# Reading side-chain swaps in a nanobody against ribosomal-protein-alanine N-acetyltransferase

The target is ribosomal-protein-alanine N-acetyltransferase, and the binder is a 122-residue nanobody.

Target sequence: MSRCHGNDAKIREASVNDIDEVYLIERLSFHEQEVYPKDLLKFYLSIAPKTFLVAEVGGKIVGYVIAVIRRGYIGHIVSIAVNPSFRGKGFGKLLMIKIEETLKILGCAVLRLEVKKTNIVARNLYLKIGFVEAYEVPNYYFNGCDAIVMFKLLPECRQTLV

Starting nanobody: QVQLAESGGGLVQAGGSLRLSCAASGRTSSIEILGWFRQAPGKERDFVAGILVDDDTTYYADSVKGRFTITRDNYKNTLYLQMDSLKPEDTAVYYCKGFYRPGNYPGLGEVWGQGTLVTVSS

Computed backbone of the complex, before any changes:
């Protein structure tokens, strides 16, 4: 049984040693013209080490999520993917839950992402977990595909100091 | 289709300042990310500072926070690195790097400049 809180998955911060496996997942998940090159993945690891997360099962990277913090309060998820062989097991939702928790702890008040207008599956997932569709950006993706920009407001998180 | 050219390197005493420039030319409107990297002799190329072009959000390596400032001039398509309180360990070749949004080009675009040497003497 595949669950998003599943079985044997470990979500952890990426390291430079993970870049080759993350790049493979990128190449398997996105149009070749939209794949992040390894140097861009390394750049994101350098600027956002706490919000570049990988999902690991038995030593194998099965998915990842990359976010950057803009202006100190916007958690901008720039890429997320699960290895196609491991899809349908809840890893995408698990990565989204963990990155949201991490970004809340780091002080973000809102999450942001872009998704292809035609990617109905991803759009529905994001709506279900509390994102709202805000606006379209024409011709954002390769071959003129539009993006939907989505946001999720995060409630304030308070720690009770004892 | 985008070219980057660094300038402003040189020899400076510890505690001094330098300002590096990176002039971008070509199809600069597609650039999403600009950054500075450095490579000390015998070491890997390391991240120094980066800027997200659409809102100018900046990021710094821990080793340079508070001493270096990345800025850009959108009219001149020029990226700057102001380096203050320089230390001998800042000695390196400094490179400008750009990343492009996917568009109607084949592949994802990335470009390095040729580098400018900064030497900080004791």
């Amino acid at each position: 049984m595949s669950r998003c809180h599943g079985n044997d998955a470990k979500i952890r911060e990426a390291s430079v040693n993970d870049i080759d496996e993350v790049y493979l997942i990128e190449r398997l998940s996105f149009h070749e013209q939209e794949v992040y090159p390894k140097d861009l993945l390394k750049f994101y690891l350098s600027i956002a080490p706490k919000t570049f997360l990988v999902a690991e099962v038995g030593g194998k990277i099965v998915g990842y999520v990359i976010a950057v913090i803009r202006r100190g309060y916007i958690g901008h998820i720039v890429s997320i993917a699960v290895n196609p062989s491991f899809r349908g097991k809840g890893f995408g939702k698990l990565l989204m839950i963990k990155i949201e928790e991490t970004l809340k702890i780091l002080g973000c008040a809102v999450l942001r992402l872009e998704v292809k207008k035609t990617n109905i599956v991803a759009r529905n997932l994001y709506l279900k977990i509390g994102f709202v569709e805000a606006y379209e950006v024409p011709n954002y993706y390769f071959n003129g595909c539009d993006a939907i920009v989505m946001f999720k407001l995060l409630p304030e998180c308070r720690q009770t100091l004892v | 289709q985008v070219q980057l050219a660094e300038s402003g390197g040189g020899l400076v005493q510890a505690g001094g300042s330098l300002r590096l420039s990176c002039a971008a030319s070509g199809r600069t409107s597609s650039i999403e990310i600009l950054g500075w990297f450095r490579q000390a002799p015998g070491k890997e190329r390391d991240f120094v500072a980066g800027i997200l072009v659409d809102d100018d959000t900046t990021y710094y390596a821990d080793s340079v926070k508070g001493r270096f400032t990345i800025t850009r001039d959108n009219y001149k398509n020029t990226l700057y690195l102001q380096m203050d309180s320089l230390k001998p360990e800042d000695t390196a070749v400094y490179y400008c790097k750009g990343f492009y949004r996917p568009g109607n080009y084949p592949g994802l675009g990335e470009v390095w400049g040729q580098g400018t040497l900064v030497t900080v003497s004791s």

The site on the target comprises a helix (D39, L40, F43, Y44, S46, I47), strand residues around R70, and loops spanning Q33 to P37 and N139 to G144. All structures and binding effects here are computed, not measured.

Each mutant is made from, and compared with, the best design so far, called the working design. Numbering is sequential along each chain and follows no antibody scheme.

## G50K+Y59R

How does G50K+Y59R, in CDR2, alter recognition of the target?

Prediction: Recognition worsens greatly. Binder G50 only grazes target F43, while binder Y59 rests against target I47 and hydrogen-bonds to the I69 backbone. The mutant has no reliable pose. Two long cations may suit this greasy patch near target R70 poorly, but neither can be singled out.

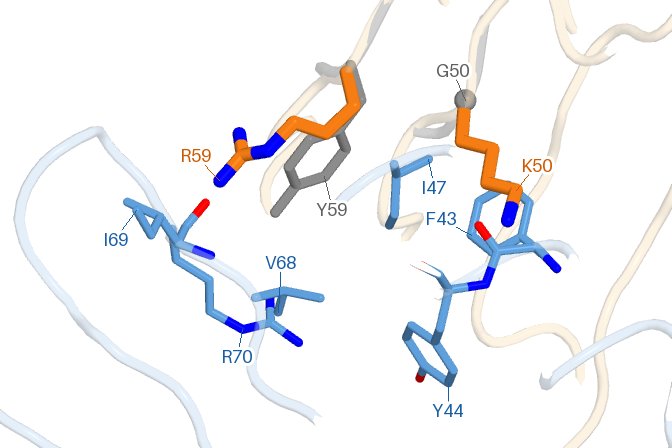
G50K+Y59R overlaid on the earlier pose, with old side chains gray, new ones orange, and target residues, including F43, I47 and R70, blue. Each close-up shows one of several predicted models, with close polar atoms joined by dashes; some don't hold up in repeat predictions, and the text doesn't count them.

## I33D

Would you keep or drop the CDR1 swap I33D?

Prediction: Drop it; modelled binding suffers badly. Aspartate still touches target F43 and adds a hydrogen bond to target Y44, but binder D55 loses its salt bridge to target R70, and binder Y59 its backbone bond. The new bond probably cannot repay these losses and the cost of putting a charge against an aromatic ring.

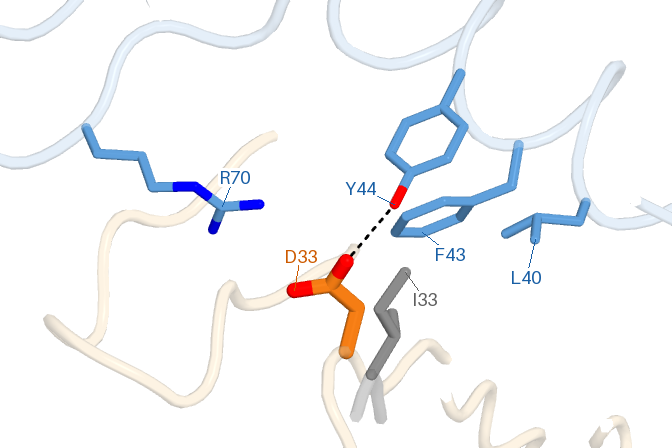
I33D beside target L40, F43, Y44 and R70.

## R101M

Does R101M, in CDR3, make a better or a worse binder?

Prediction: A much worse one. Arginine and methionine both merely brush target Y140. A positive charge is gone, but the contacts do not explain the result.

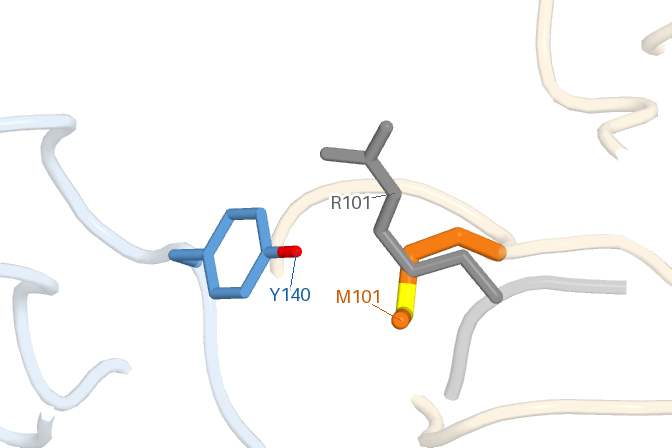
R101M beside target Y140.

## D55S+L108E

How should D55S+L108E rank against the working design?

Prediction: Far below it. In CDR2, serine removes a charge that pairs with target R70. In CDR3, glutamate replaces a leucine lightly touching target Q33, V35 and P37. No dependable pose emerges, and either swap could be responsible.

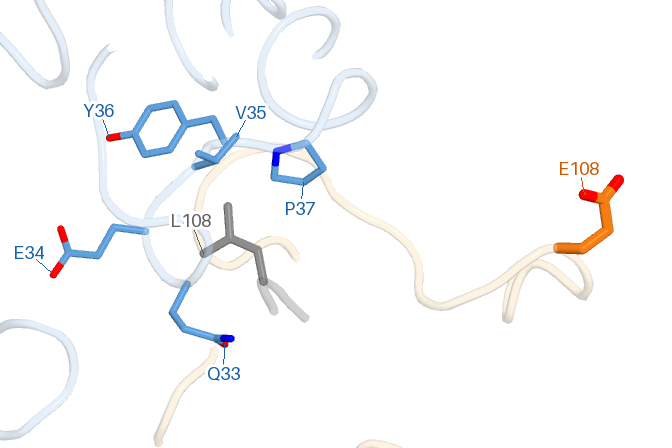
L108E overlaid on the earlier pose, with target Q33 through P37.

## Y59F+Y105L

Is Y59F+Y105L expected to increase affinity?

Prediction: No; a large decrease is expected. Phenylalanine lacks the hydroxyl that presumably bonds to the target I69 backbone, and leucine replaces a CDR3 ring that skims target Q33 and F142. The resulting pose is uncertain, and the two effects cannot be separated.

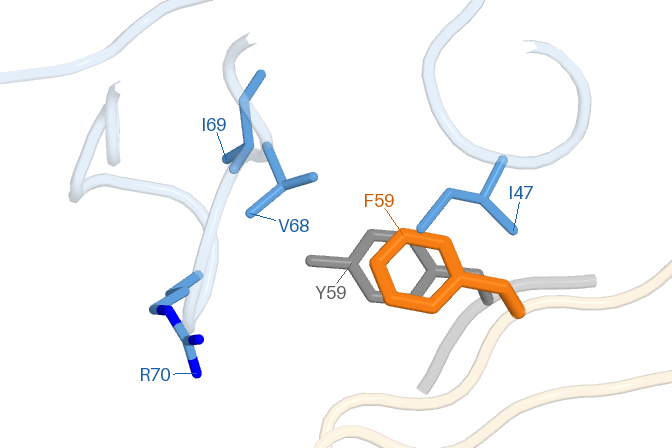
Y59F beside target I47, V68, I69 and R70.

## L52H+Y59F

Does binding go down after L52H+Y59F, both in CDR2?

Prediction: Yes, computed binding falls sharply. Histidine lies against target R70 as leucine does. Phenylalanine keeps its contact with target I47 but loses the bond to I69. New CDR3 packing against target P37, D39 and L40 does not compensate. The missing hydroxyl is a plausible cause, though histidine may contribute.

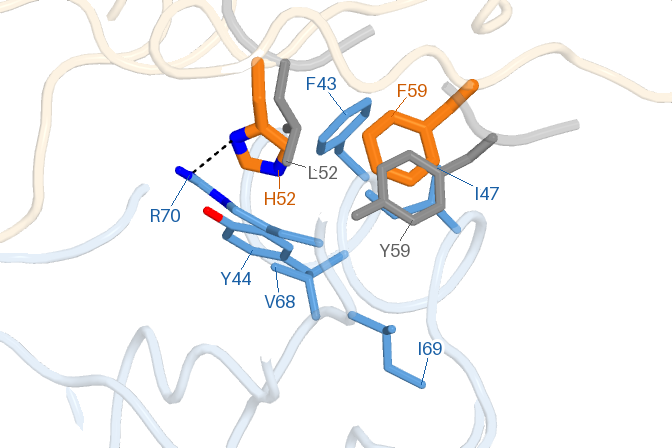
L52H+Y59F beside target F43, I47, I69 and R70.

## T57S+F99W

What does T57S+F99W do to recognition of the target?

Prediction: Recognition improves, and this becomes the working design. In CDR2, threonine only skirts target I69 to R71, whereas serine hydrogen-bonds to the R71 backbone. In CDR3, tryptophan keeps phenylalanine's contacts with target L40 and F43, though not D39. Binder Y105 also gains a backbone-to-backbone bond with target Y140. The new bonds and broader ring may all help, but neither swap is tested alone.

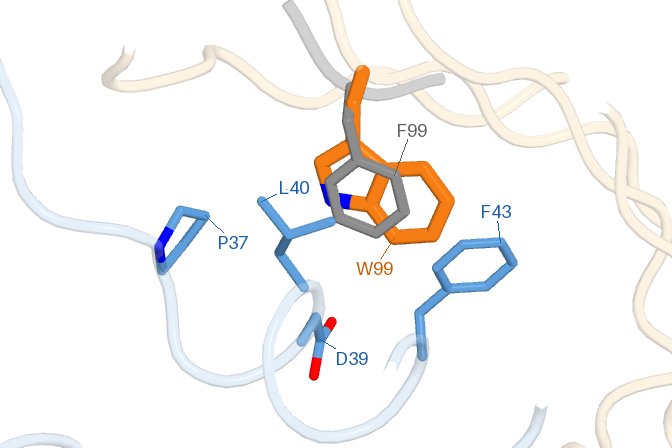
F99W beside target P37, D39, L40 and F43.

## S57D

Is S57D a swap to keep or to drop?

Prediction: Drop it; modelled binding suffers. Aspartate retains the bond to the target R71 backbone and leans on target R70. However, R70 loses its contacts with binder L52 and D54, and binder Y105 loses its bond to target Y140. Another acid here may disturb the existing arrangement around the arginine.

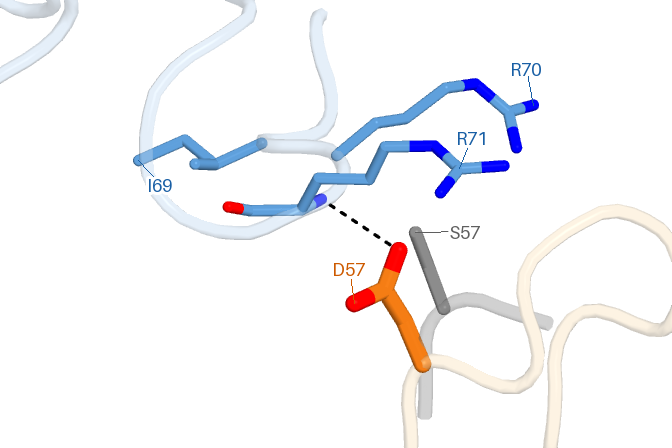
S57D beside target I69, R70 and R71.

## Y59T

Is the nanobody a better or a worse binder with Y59T?

Prediction: A far worse binder. Threonine touches target S46 and I47 but makes no bond to I69, and binder L52, D54 and D55 lose their packing or salt bridges with target R70. A hydroxyl on so short a side chain apparently cannot replace tyrosine's.

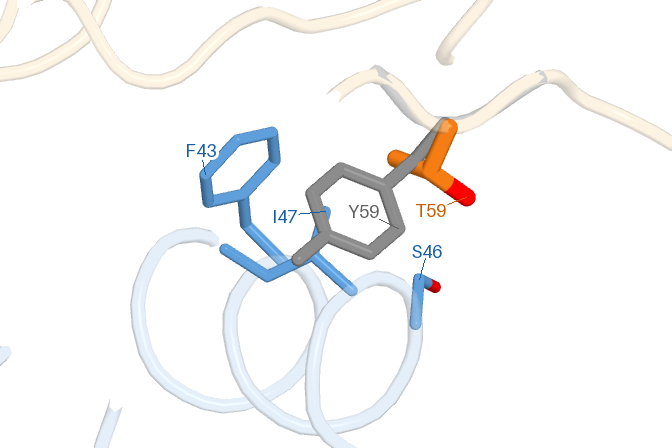
Y59T near target F43, S46 and I47, with the old binder overlaid on the new pose.

## W99I

Where does W99I rank relative to the working design?

Prediction: Well below it. Tryptophan covers target L40 and F43, and with isoleucine no convincing pose is found. Since phenylalanine also fits here, this patch seems to call for a broad aromatic face as well as hydrophobicity.

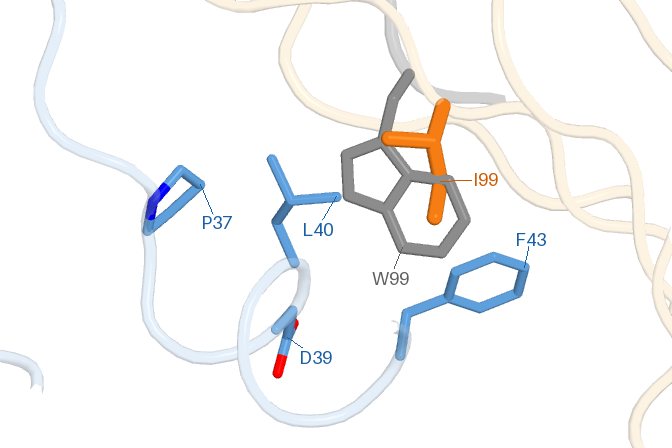
W99I beside target P37, D39, L40 and F43.

## P106V+E110D

Should P106V+E110D, in CDR3, raise affinity?

Prediction: No; little change is expected, and the working design stays. Proline sits against target E34, Y140 and Y141, while valine only grazes target Q33. Aspartate gives up glutamate's contact with target P37 and remains near the like-charged D39. Two CDR3 backbone bonds to the target also go, perhaps offset by binder W99 meeting target D39 and binder P102 meeting target Y36.

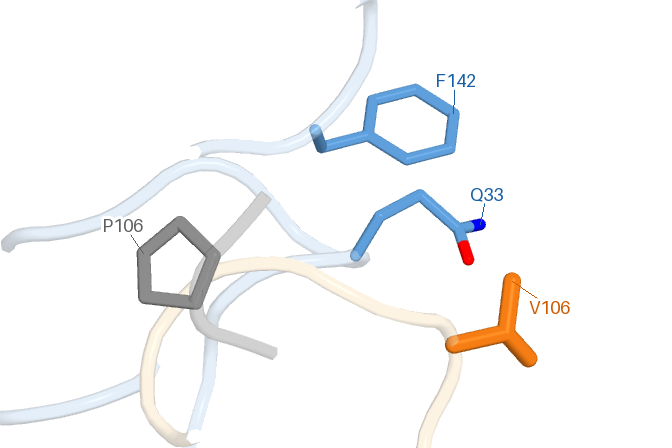
P106V near target Q33 and F142, with the old binder overlaid on the new pose.

## Y59W

Does Y59W lower binding to the target?

Prediction: Yes, computed binding drops steeply. No trustworthy pose remains. Tryptophan is aromatic but bulkier and lacks the hydroxyl, so it probably cannot both fit target I47 and bond to the I69 backbone as tyrosine does.

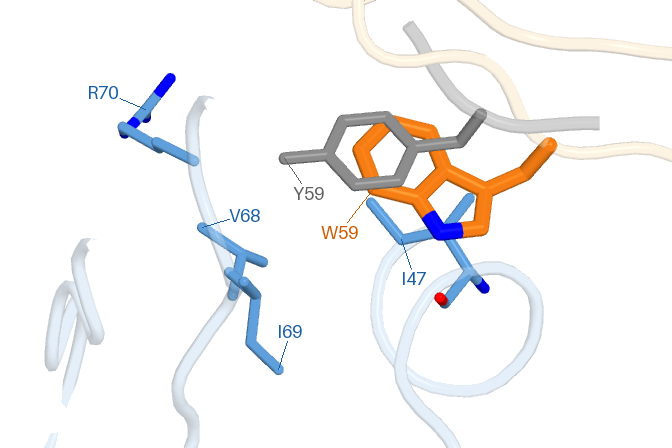
Y59W beside target I47, V68, I69 and R70.

## D55S

How does D55S alone affect recognition?

Prediction: Recognition becomes much worse. Aspartate packs and pairs with target R70, whereas serine hardly reaches R70 or R71. Binder L52 also leaves R70, and binder S57 and G107 lose hydrogen bonds to the target backbone. The salt bridge seems to steady contacts beyond its own.

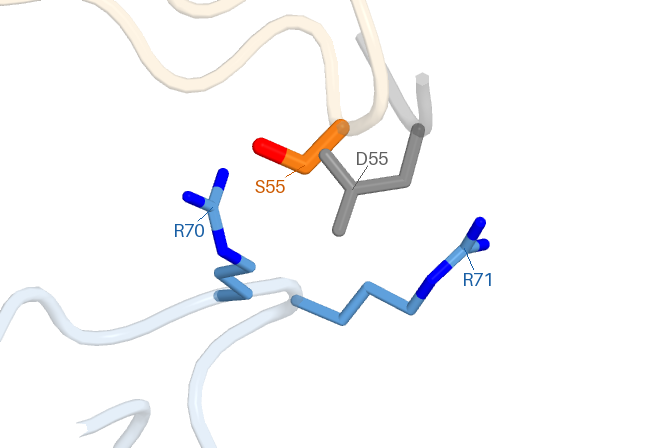
D55S beside target R70 and R71.

## L108I

Would you carry L108I forward or drop it?

Prediction: Carry it forward as the working design; modelled binding improves. Leucine lies against target L40, while isoleucine, branched nearer the backbone, meets target Y36 and P37. Binder W99 gains target D39, binder P106 trades target E34 and Y141 for Q33, and binder Y105 loses its bond to target Y140. A better fit to the target loop may outweigh the losses.

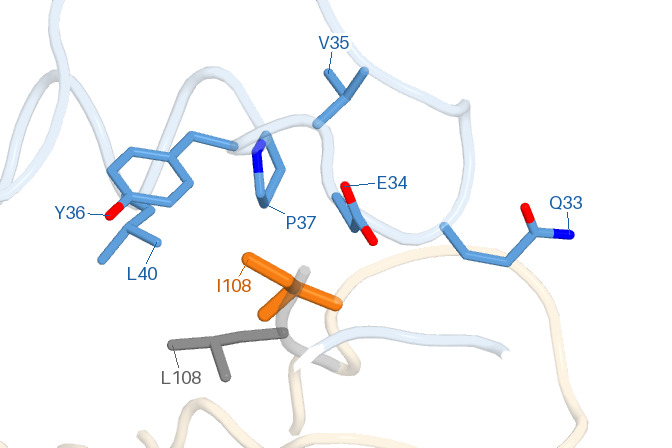
L108I beside target Q33 through P37 and L40.

## Y59D

Does Y59D turn this into a better or a worse binder?

Prediction: A much worse binder. Aspartate bonds to target S46 in place of tyrosine's contacts with I47 and I69, and the pose shifts. Binder F47 leaves target S46 and I47, and target R70 pairs with binder E32 while losing binder D55. These new contacts appear to be poor substitutes.

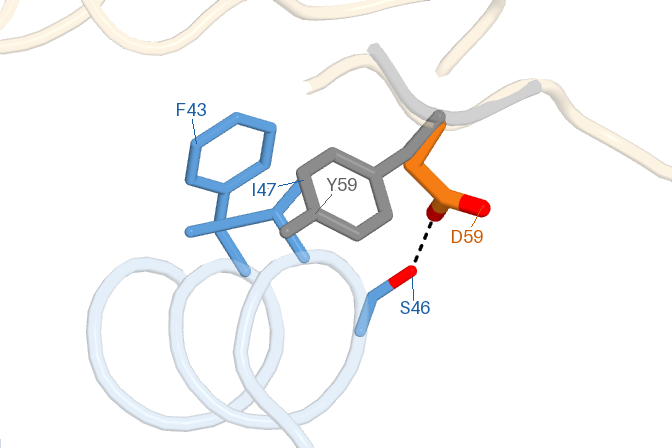
Y59D near target F43, S46 and I47, with the old binder overlaid on the new pose.

## E110F

How does E110F rank against the working design?

Prediction: Far below it. Glutamate touches target P37 and sits near the acidic D39. Phenylalanine removes that apparent repulsion, but contacts D39 instead of P37. Since the aspartate mutant also loses P37 with little net effect, the likelier problem is a bulky nonpolar ring crowding a charged group.

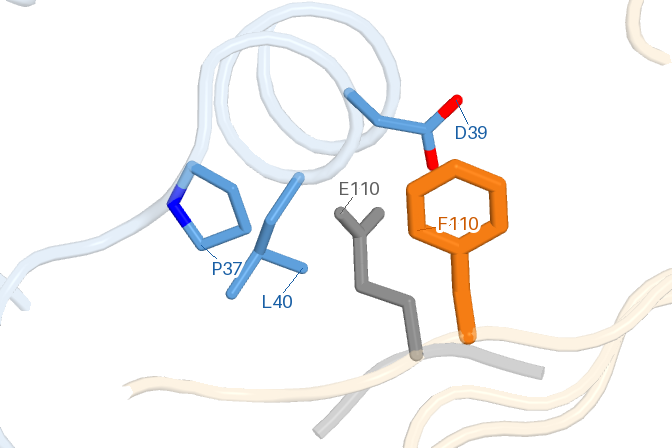
E110F beside target P37, D39 and L40.

## D54Y

Is higher affinity expected from the CDR2 swap D54Y?

Prediction: No; much lower affinity is expected. Tyrosine rests against target R70 but cannot form aspartate's salt bridge. Binder R101 gains a hydrogen bond to target Y140, while binder P106 leaves target Q33. Packing seems unable to replace charge pairing here.

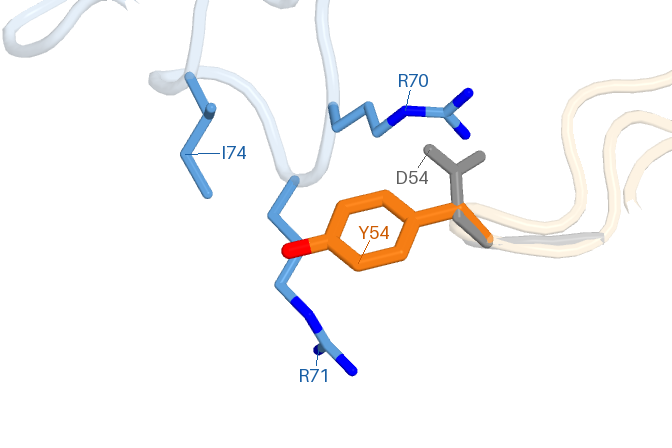
D54Y near target R70, R71 and I74, with the old binder overlaid on the new pose.

## G107P

After G107P, in CDR3, does binding go down?

Prediction: No, computed binding rises, and the swap joins the working design. Glycine only brushes target E32 and Q33, and proline only brushes target L40. Nearby, binder N104 gains packing against target Y140 and hydrogen bonds to the N139 and Y141 backbones, although binder P106 leaves target Q33 and binder I108 leaves target Y36. Proline restricts the backbone, so it may act indirectly by shaping the loop.

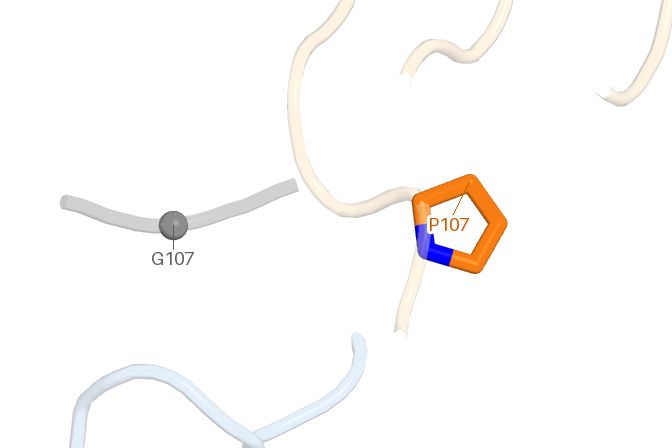
G107P with the old binder overlaid on the new pose and no target residue close enough to draw.

## The resulting design

The best design carries T57S+F99W+G107P+L108I and is predicted to bind far better than the start.

Final sequence: QVQLAESGGGLVQAGGSLRLSCAASGRTSSIEILGWFRQAPGKERDFVAGILVDDDSTYYADSVKGRFTITRDNYKNTLYLQMDSLKPEDTAVYYCKGWYRPGNYPPIGEVWGQGTLVTVSS

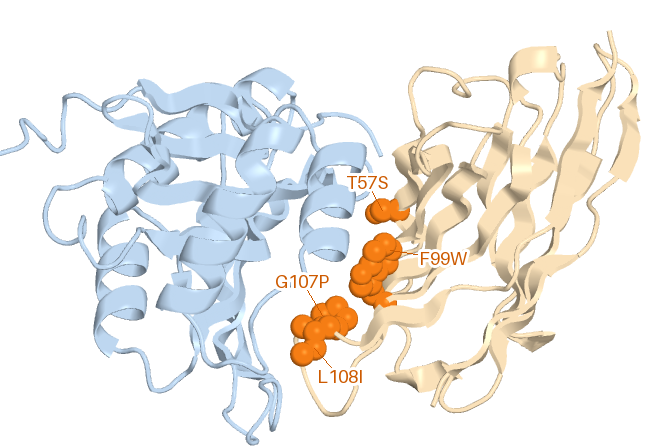
The final complex, with the target pale blue, the binder pale orange and the changed side chains as orange spheres.

## What this target wants

Along the target helix, the predictions favor hydrophobic cover for F43, supplied by binder I33, framework F47 and an aromatic ring at 99, with binder K97 pairing with target D39. They favor tyrosine at binder position 59, whose ring and hydroxyl appear to bridge target I47 and the I69 backbone. Every mutant replacing it fares far worse.

Around target R70, they favor the binder acids D54 and D55, with L52 alongside and a small hydrogen-bonding residue at 57. In CDR3, they favor proline at 107 and isoleucine at 108, in a loop whose N104 and Y105 engage target N139 to F142.

They argue against a charge on the hydrophobic patch, a third acid at binder 57, methionine at 101 and a bulky ring at 110. Judge each swap by the whole modelled interface, since one new contact can come with the loss of several others.